# Minibinder design against a Lactiplantibacillus PTS EIIA protein

The binder covered a patch of strands and loops on the PTS EIIA type-1 domain-containing protein from Lactiplantibacillus. The strands presented alanine, tyrosine and threonine, while the loops added a mostly hydrophobic proline-isoleucine-serine-leucine stretch and several polar or charged residues.

Target sequence: MFKLSAPVRGHHVTLSNDSALLLAIHPTDLAIYAPLNGEIVALTSNSARIIGLDGQLYRLALTDPNGNFEWQVRIGDSVSPISLLGTLRQNLSKAAIVTCEQISVQATKVEHQSYAFNY

Starting minibinder, 90 residues: NFLSNEEVEKEYEKLAKELIKKGYSEKDVLVFYLAGVTLAHFIDLAKTSTEKEQKEYHKGFVRELKKLIKQAPKSEPDIIELYKKVFGLN

Predicted starting complex, target first:
């Protein structure tokens, strides 16, 4: 139910220990989709924040300082894994990484034991 | 080379050249490409989805395609029929 979908085609990056990231992908395509069902609550040139149906806040981000998302969605839009959020600008650096992280934590007694955010 | 699967890039460039020769703009080529990538994405999502989720994703895919078509040189029957033929939409 709360499984993240890959927001972009590409090669998954192995996450280091203690990473706050839920996924990291070297993109091989420019189309960006929502990683989960939710609502867009903030957009910047290099990030989007989504409140999931689980009530948690997620950030979709680009780690290339010269890269941008070109968004096709607006704040307040409902999205799902099929929703095209926008595109990456072409000519991104080969080091570009698209990431998703949970940036707020809500206690959920049933799903799992602990939150790194509330240690 | 992160963005280069050489075969994929060749096929994209071939398609782009054909459409540009027919008078489509680079923006139209991008729209056509995004429609194809979104269809592939829908197919991948469906593989790991319940029947209920597949129905919702199918509705979502149709909405996304309609949004993309609005960004092309509008309502060109050739582009719409090409999308339907290539992607099996109806």
């Amino acid at each position: 139910m709360f499984k993240l979908s890959a927001p972009v085609r590409g090669h998954h990056v192995t996450l280091s220990n203690d990473s706050a990231l839920l996924l990291a992908i070297h993109p091989t395509d420019l189309a960006i989709y929502a990683p989960l069902n939710g609502e867009i609550v903030a957009l910047t040139s290099n990030s989007a924040r989504i409140i999931g149906l689980d009530g948690q806040l997620y950030r979709l981000a680009l780690t290339d300082p010269n890269g941008n998302f070109e968004w096709q969605v607006r704040i307040g839009d409902s999205v799902s894994p099929i929703s095209l959020l926008g595109t990456l600008r072409q000519n991104l650096s080969k080091a570009a990484i698209v990431t998703c992280e949970q940036i707020s934590v809500q206690a959920t007694k049933v799903e799992h034991q602990s939150y790194a955010f509330n240690y | 080379n992160f963005l280069s699967n050489e075969e994929v890039e060749k096929e994209y460039e071939k398609l782009a050249k054909e459409l540009i020769k027919k008078g489509y703009s680079e923006k139209d080529v991008l729209v056509f490409y995004l429609a194809g990538v979104t269809l592939a994405h829908f197919i991948d999502l469906a593989k790991t989805s319940t029947e209920k989720e597949q129905k919702e994703y199918h509705k979502g895919f149709v909405r996304e395609l309609k949004k993309l078509i609005k960004q092309a040189p509008k309502s060109e029957p050739d582009i719409i029929e090409l999308y339907k033929k290539v992607f099996g939409l109806n």

All structures and changes in binding described here came from computational prediction, and none was measured experimentally. The starting design met the target through helices 2 and 3. A script chose the mutations, and each trial was built on and compared with the baseline, the best design up to that point.

Trial 1. H41→T/E64→Q changed a helix 2 histidine that lay against target Y33 and I82 and hydrogen-bonded to the backbone of target P81, and a helix 3 glutamate that touched target S83. Predicted affinity decreased sharply. The variant could not be placed reliably on the target. Threonine may have been too short to replace the histidine, although either mutation could have been responsible.

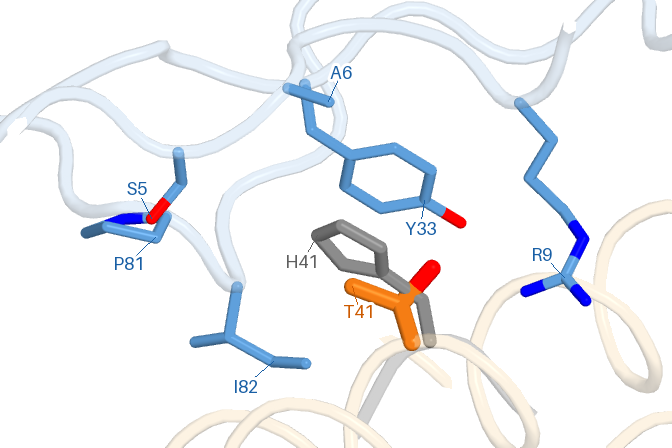
H41→T near target Y33, P81 and I82, with the old side chain in gray, the new one in orange and target residues in blue. Dashes in these pictures mark polar contacts in a single prediction; only those that persist from model to model count as bonds in the text.

Trial 2. T38→E/A40→Q altered helix 2, where T38 packed against and hydrogen-bonded to target Y33, and A40 grazed target R9. The variant was predicted to bind more weakly. E38 still met target Y33 and also reached I82, but a backbone hydrogen bond was lost, while Q40 remained peripheral. A carboxylate probably suited these largely nonpolar neighbours less well than the compact threonine.

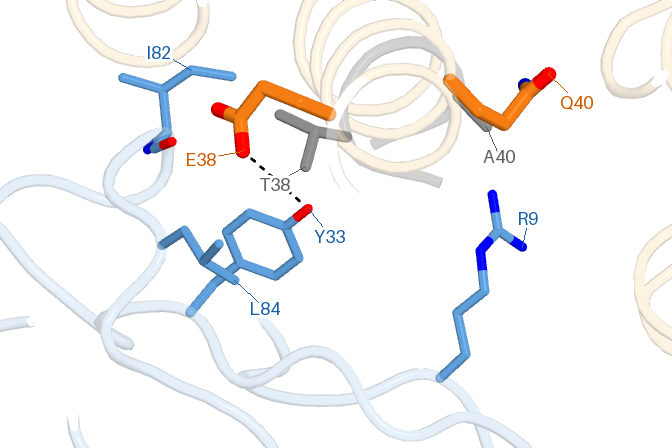
T38→E/A40→Q with target R9, Y33, I82 and L84.

Trial 3. F2→L/D44→A replaced a loop residue with no lasting target contact and a helix 2 aspartate that formed a salt bridge with target R9. The pair was predicted to weaken binding greatly. No dependable complex emerged, and loss of the charge pair was a plausible but unproven cause.

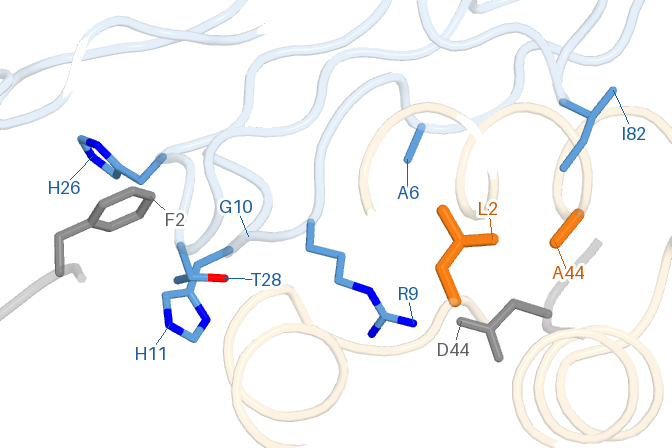
F2→L/D44→A overlaid on the baseline pose, with target residues including R9, H11 and I82.

Trial 4. E64→D/L68→F shortened the glutamate beside target S83 and enlarged a helix 3 leucine that only brushed target L84. Predicted affinity fell steeply. F68 settled against target L84, but D64 made only glancing contact with that loop. The added aromatic contact apparently could not offset the shorter reach, or was itself disruptive.

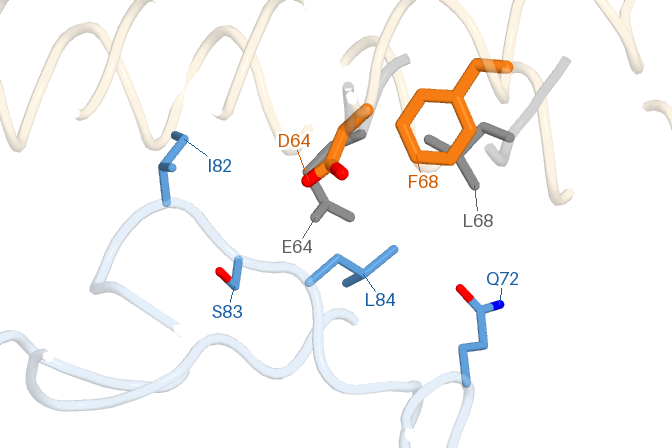
E64→D/L68→F beside target Q72, I82, S83 and L84.

Trial 5. F2→S/L45→T changed the noncontacting loop residue and a helix 2 leucine that rested on target P81 and I82. This design was predicted to bind much more weakly. T45 scarcely reached target S5 and P81, and packing was lost between binder Y33 and target D29 and between binder Y57 and target I82. A small polar side chain probably covered the hydrophobic loop poorly.

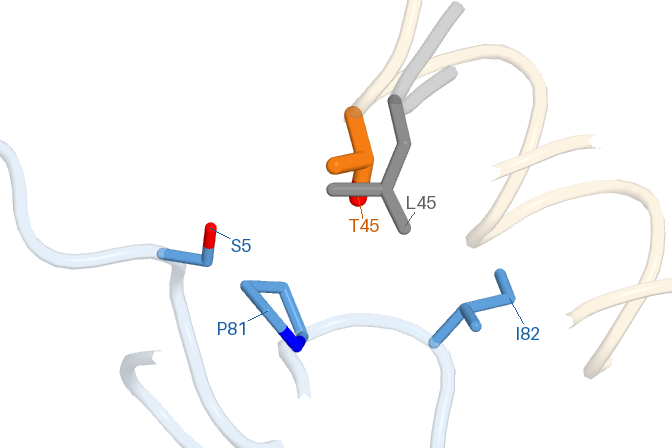
L45→T with target S5, P81 and I82.

Trial 6. V37→M/K74→A replaced a helix 2 valine touching target D29 and a helix 4 lysine without steady contact. Predicted affinity increased, and both mutations entered the baseline. M37 kept the contact with target D29, extended to R9 and made a backbone hydrogen bond with target Y33. Since A74 stayed off the interface, the reach of the flexible methionine was the likelier explanation.

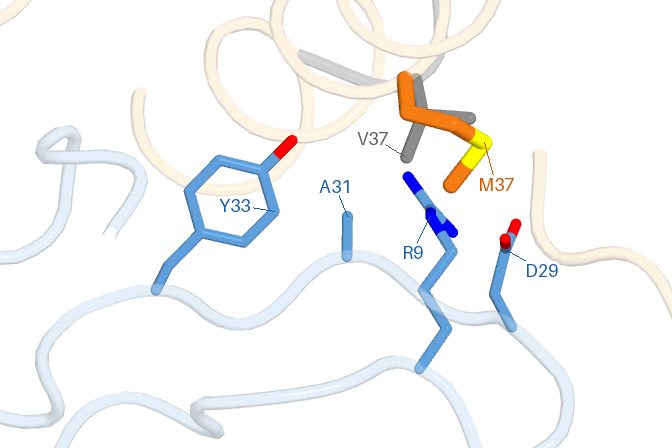
V37→M among target R9, D29, A31 and Y33.

Trial 7. L34→V/E64→K shortened a helix 2 leucine lying on target A31, L84 and T87, and reversed the charge of the glutamate, which now touched target S83 and L84 and hydrogen-bonded to the L84 backbone. Binding was predicted to be far weaker. The binder's position became uncertain. Valine may have underfilled the leucine's site, and a lysine side chain could not have accepted a hydrogen bond as glutamate did.

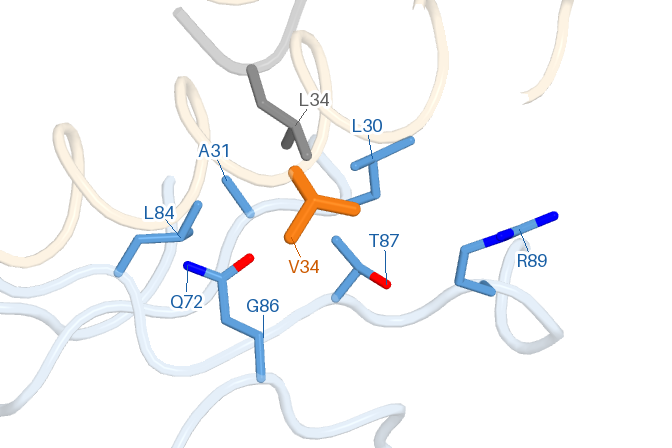
L34→V overlaid on the baseline pose near target A31, L84 and T87.

Trial 8. L30→D/H41→M changed binder L30, in marginal contact with target L30, and the histidine that engaged target Y33, P81 and I82. A large decrease in affinity was predicted, with no well-defined binding mode. Methionine lacked the histidine's ring and hydrogen-bond donor, and the new charge near a target leucine may have added to the cost.

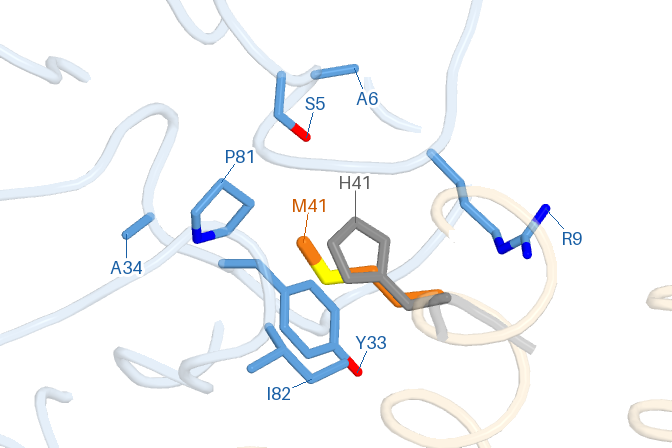
H41→M overlaid on the baseline pose near target Y33, P81 and I82.

Trial 9. L34→Y/E64→F put aromatic rings in place of the leucine on target A31, L84 and T87 and the glutamate on target S83 and L84. The mutations were predicted to weaken binding severely. New contacts could not be assigned with confidence, but crowding by either ring and loss of the glutamate's hydrogen bond were possible causes.

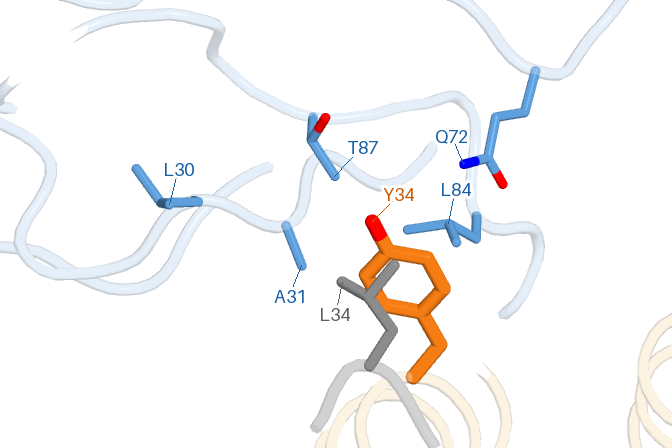
L34→Y with target L30, A31, L84 and T87.

Trial 10. H41→Y/K67→S exchanged the histidine bonded to the target P81 backbone and a helix 3 lysine that skimmed target Q72. Predicted affinity dropped far below the baseline. There was no trustworthy pose to inspect. Tyrosine kept a ring at position 41, but its hydroxyl probably lay too far out to reproduce the hydrogen bond.

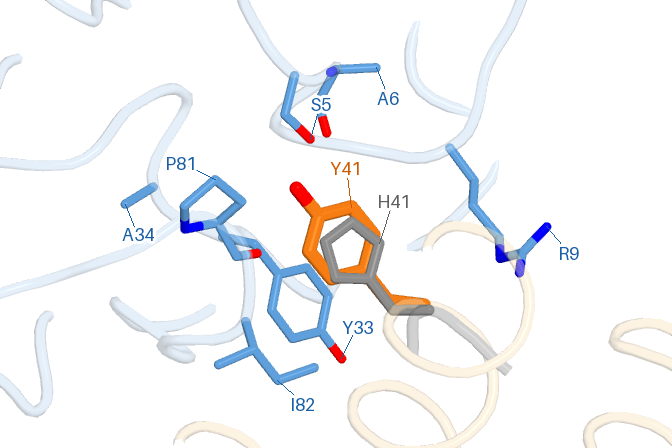
H41→Y overlaid on the baseline pose beside target Y33, P81 and I82.

Trial 11. S4→N/E64→R paired a change at a noncontacting loop serine with replacement of the glutamate on target S83 and L84. The variant was predicted to bind much more weakly and had no clear placement. Because S4 lay outside the interface, the bulk or positive charge of arginine was the more likely cause.

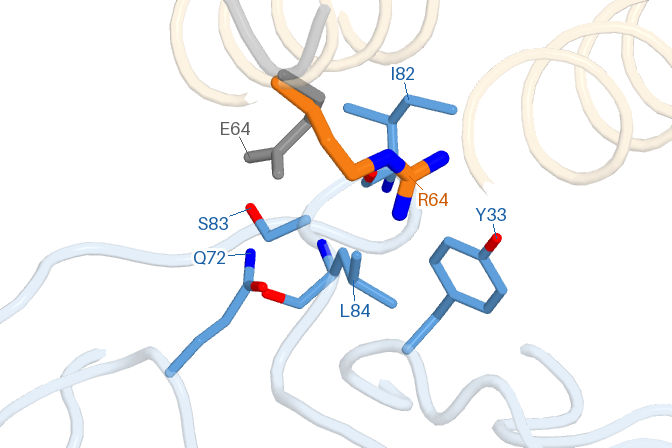
E64→R overlaid on the baseline pose near target I82, S83 and L84.

Trial 12. T48→I/K67→D altered two rim residues, T48 in faint contact with target K3 and K67 in faint contact with target Q72. Predicted affinity decreased greatly, and the complex was not reliably modelled. Such slight original contacts did not explain the loss.

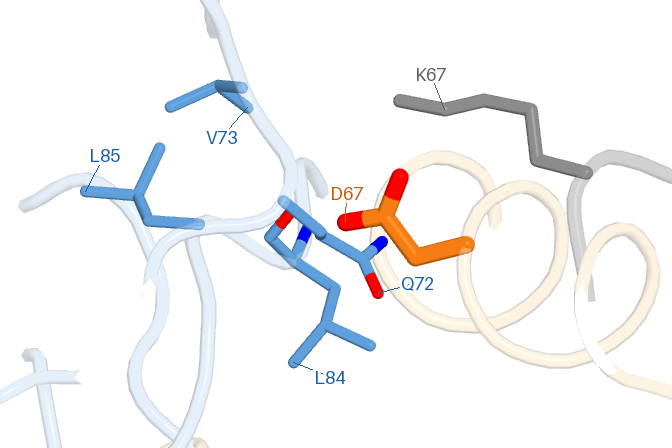
K67→D overlaid on the baseline pose near target Q72, V73 and L84.

Trial 13. L30→F/D78→Y replaced the helix 2 leucine that just reached target L30 and a helix 4 aspartate with no regular target contact. The design was predicted to bind more tightly, and both mutations were carried forward. F30 packed against target L30 and T87, while binder Y33 traded its packing on target D29 for a hydrogen bond to the target L30 backbone. Y78 did not engage the target, so the gain probably came from the phenyl ring covering more surface.

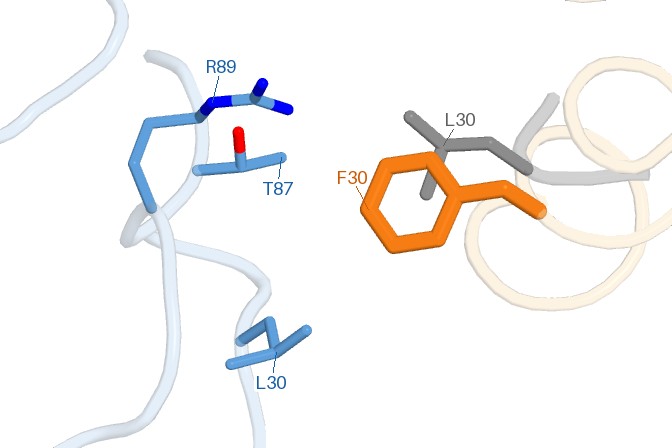
Binder L30→F with target L30, T87 and R89.

Trial 14. E64→D/Q71→L changed helix 3, where E64 lay against target S83 and L84 and Q71 hydrogen-bonded to target Q72. Predicted affinity decreased. D64 bonded to the target L84 backbone and binder L68 gained packing on that residue, but L71 hardly touched target Q72. The lost glutamine bond and glutamate packing apparently outweighed these gains.

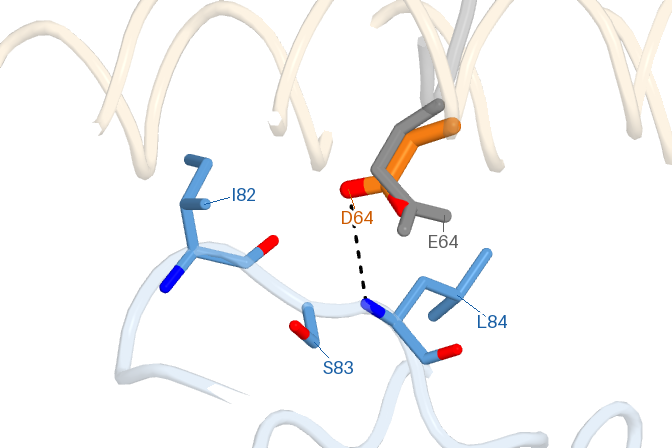
E64→D beside target I82, S83 and L84.

Trial 15. Y33→W/F61→M replaced binder Y33, which hydrogen-bonded to target D29 and the target L30 backbone, and a helix 3 phenylalanine resting on target I82. Much weaker binding was predicted, without a convincing pose. Tryptophan lacked the tyrosine hydroxyl and methionine lacked the flat ring, and either loss could have mattered.

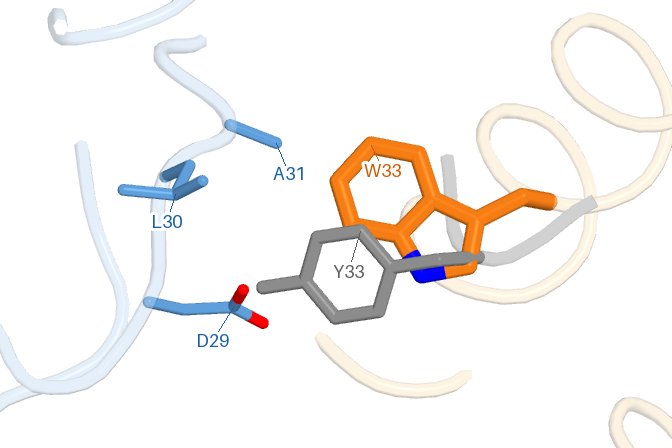
Binder Y33→W with target D29, L30 and A31.

Trial 16. L45→F/F61→Y enlarged two residues that touched target I82, with L45 also covering target P81. The pair was predicted to weaken binding substantially. F45 retained only P81, and Y61 made little contact with I82. Binder H41 and F42 also lost their packing on I82, as did E64 on target L84. The added bulk probably pushed a closely fitted cluster off the loop.

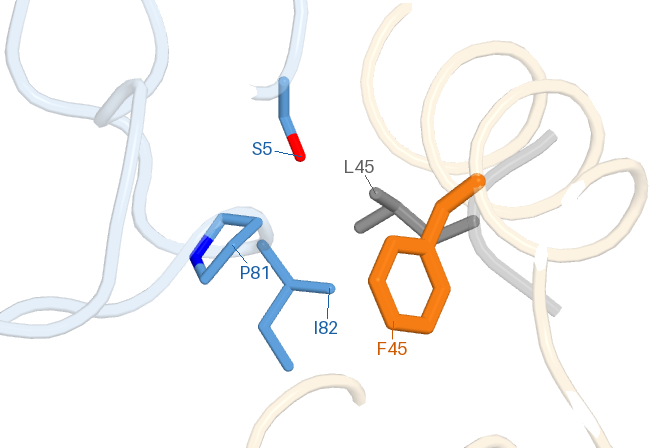
L45→F near target S5, P81 and I82.

Trial 17. A40→R/E76→R substituted the alanine at the fringe of target R9 and a noncontacting helix 4 glutamate. Predicted affinity was essentially unchanged, and the baseline was kept. R40 packed against target R9, bringing two positive charges close together, so added contact and repulsion may have cancelled.

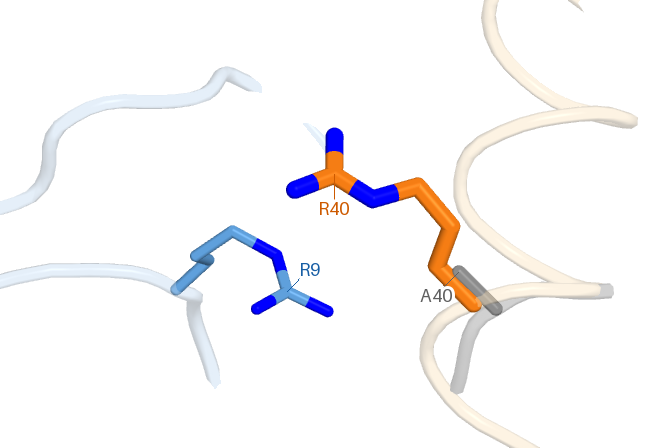
A40→R next to target R9.

Trial 18. F30→W/F42→Y modified two helix 2 rings, F30 on target L30 and T87 and F42 on target I82. The variant was predicted to bind about as tightly as the baseline and was not adopted. Both new rings kept the same partners, suggesting that these sites had room for somewhat larger aromatics.

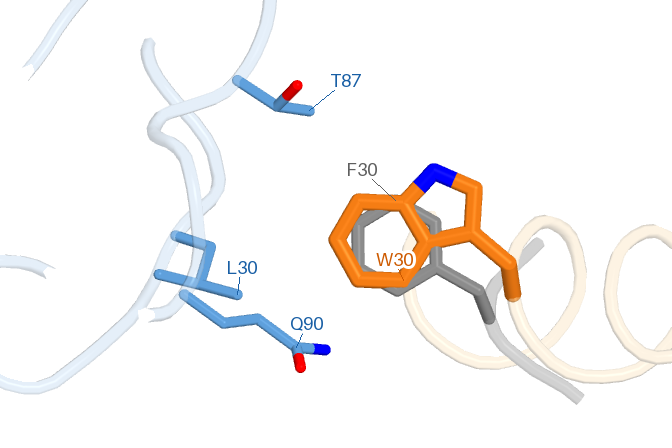
F30→W with target L30, T87 and Q90.

Trial 19. F30→N/H41→I removed the ring on target L30 and T87 and the histidine on target Y33, P81 and I82. Binding was predicted to weaken. N30 made no lasting contact, and I41 packed against target Y33 and I82 without the P81 hydrogen bond. Binder M37 and T38 gained packing, whereas binder Y33, F42 and E64 each lost an interaction. Isoleucine seemed to replace the histidine only in part, but its effect could not be separated from that of N30.

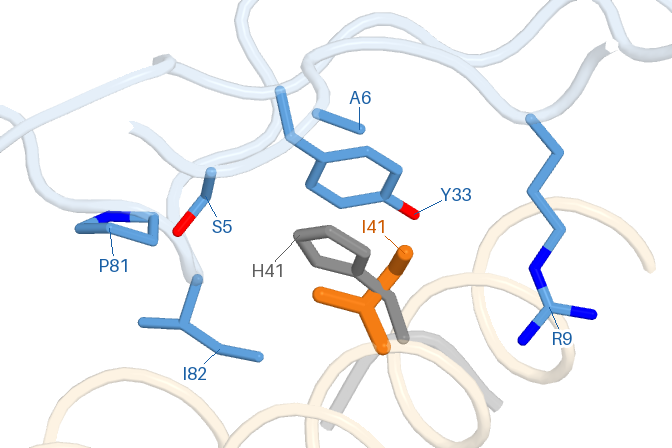
H41→I among target Y33, P81 and I82.

The best design came from trial 13. It carried L30→F/V37→M/K74→A/D78→Y and was predicted to bind far more tightly than the starting design, in a confidently modelled complex.

Final sequence: NFLSNEEVEKEYEKLAKELIKKGYSEKDVFVFYLAGMTLAHFIDLAKTSTEKEQKEYHKGFVRELKKLIKQAPASEPYIIELYKKVFGLN

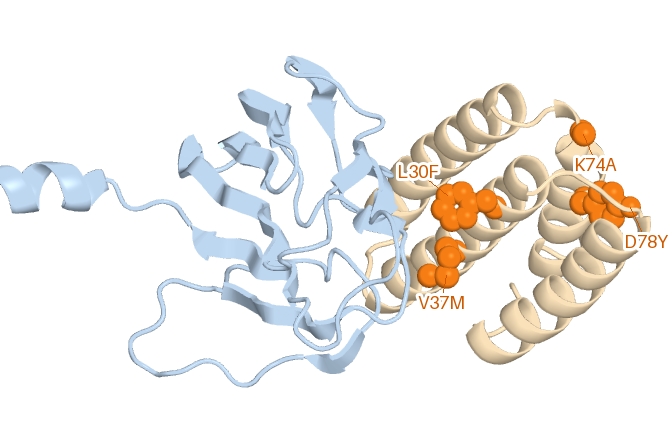
The final complex, with the target in pale blue, the binder in pale orange and side chains that differ from the start as orange spheres.

The predictions favored a binder that closely enclosed target P81 and I82, using H41, F42, L45, Y57 and F61, with the compact T38 bonded to target Y33. Histidine appeared to suit position 41 because it combined packing with a hydrogen bond to the target backbone. Position 45 did best with a medium-sized hydrophobic residue and position 61 with phenylalanine, while position 42 tolerated tyrosine. Around target D29, L30 and T87, the predictions favored an aromatic ring at binder position 30, a hydrogen-bonding tyrosine at 33, leucine at 34 and a long, flexible methionine at 37. On helix 3, they favored glutamate at 64 against target S83 and L84, and glutamine at 71 opposite target Q72.

The changes to avoid, going by predicted affinity, were replacing H41 or E64, shrinking or enlarging L34 or L45, and placing an acidic residue at 30 or 38. Removing D44 also accompanied a large predicted loss, although its salt bridge was not among the final design's main contacts. Because all mutations were tried in pairs, these single-position preferences remained inferences.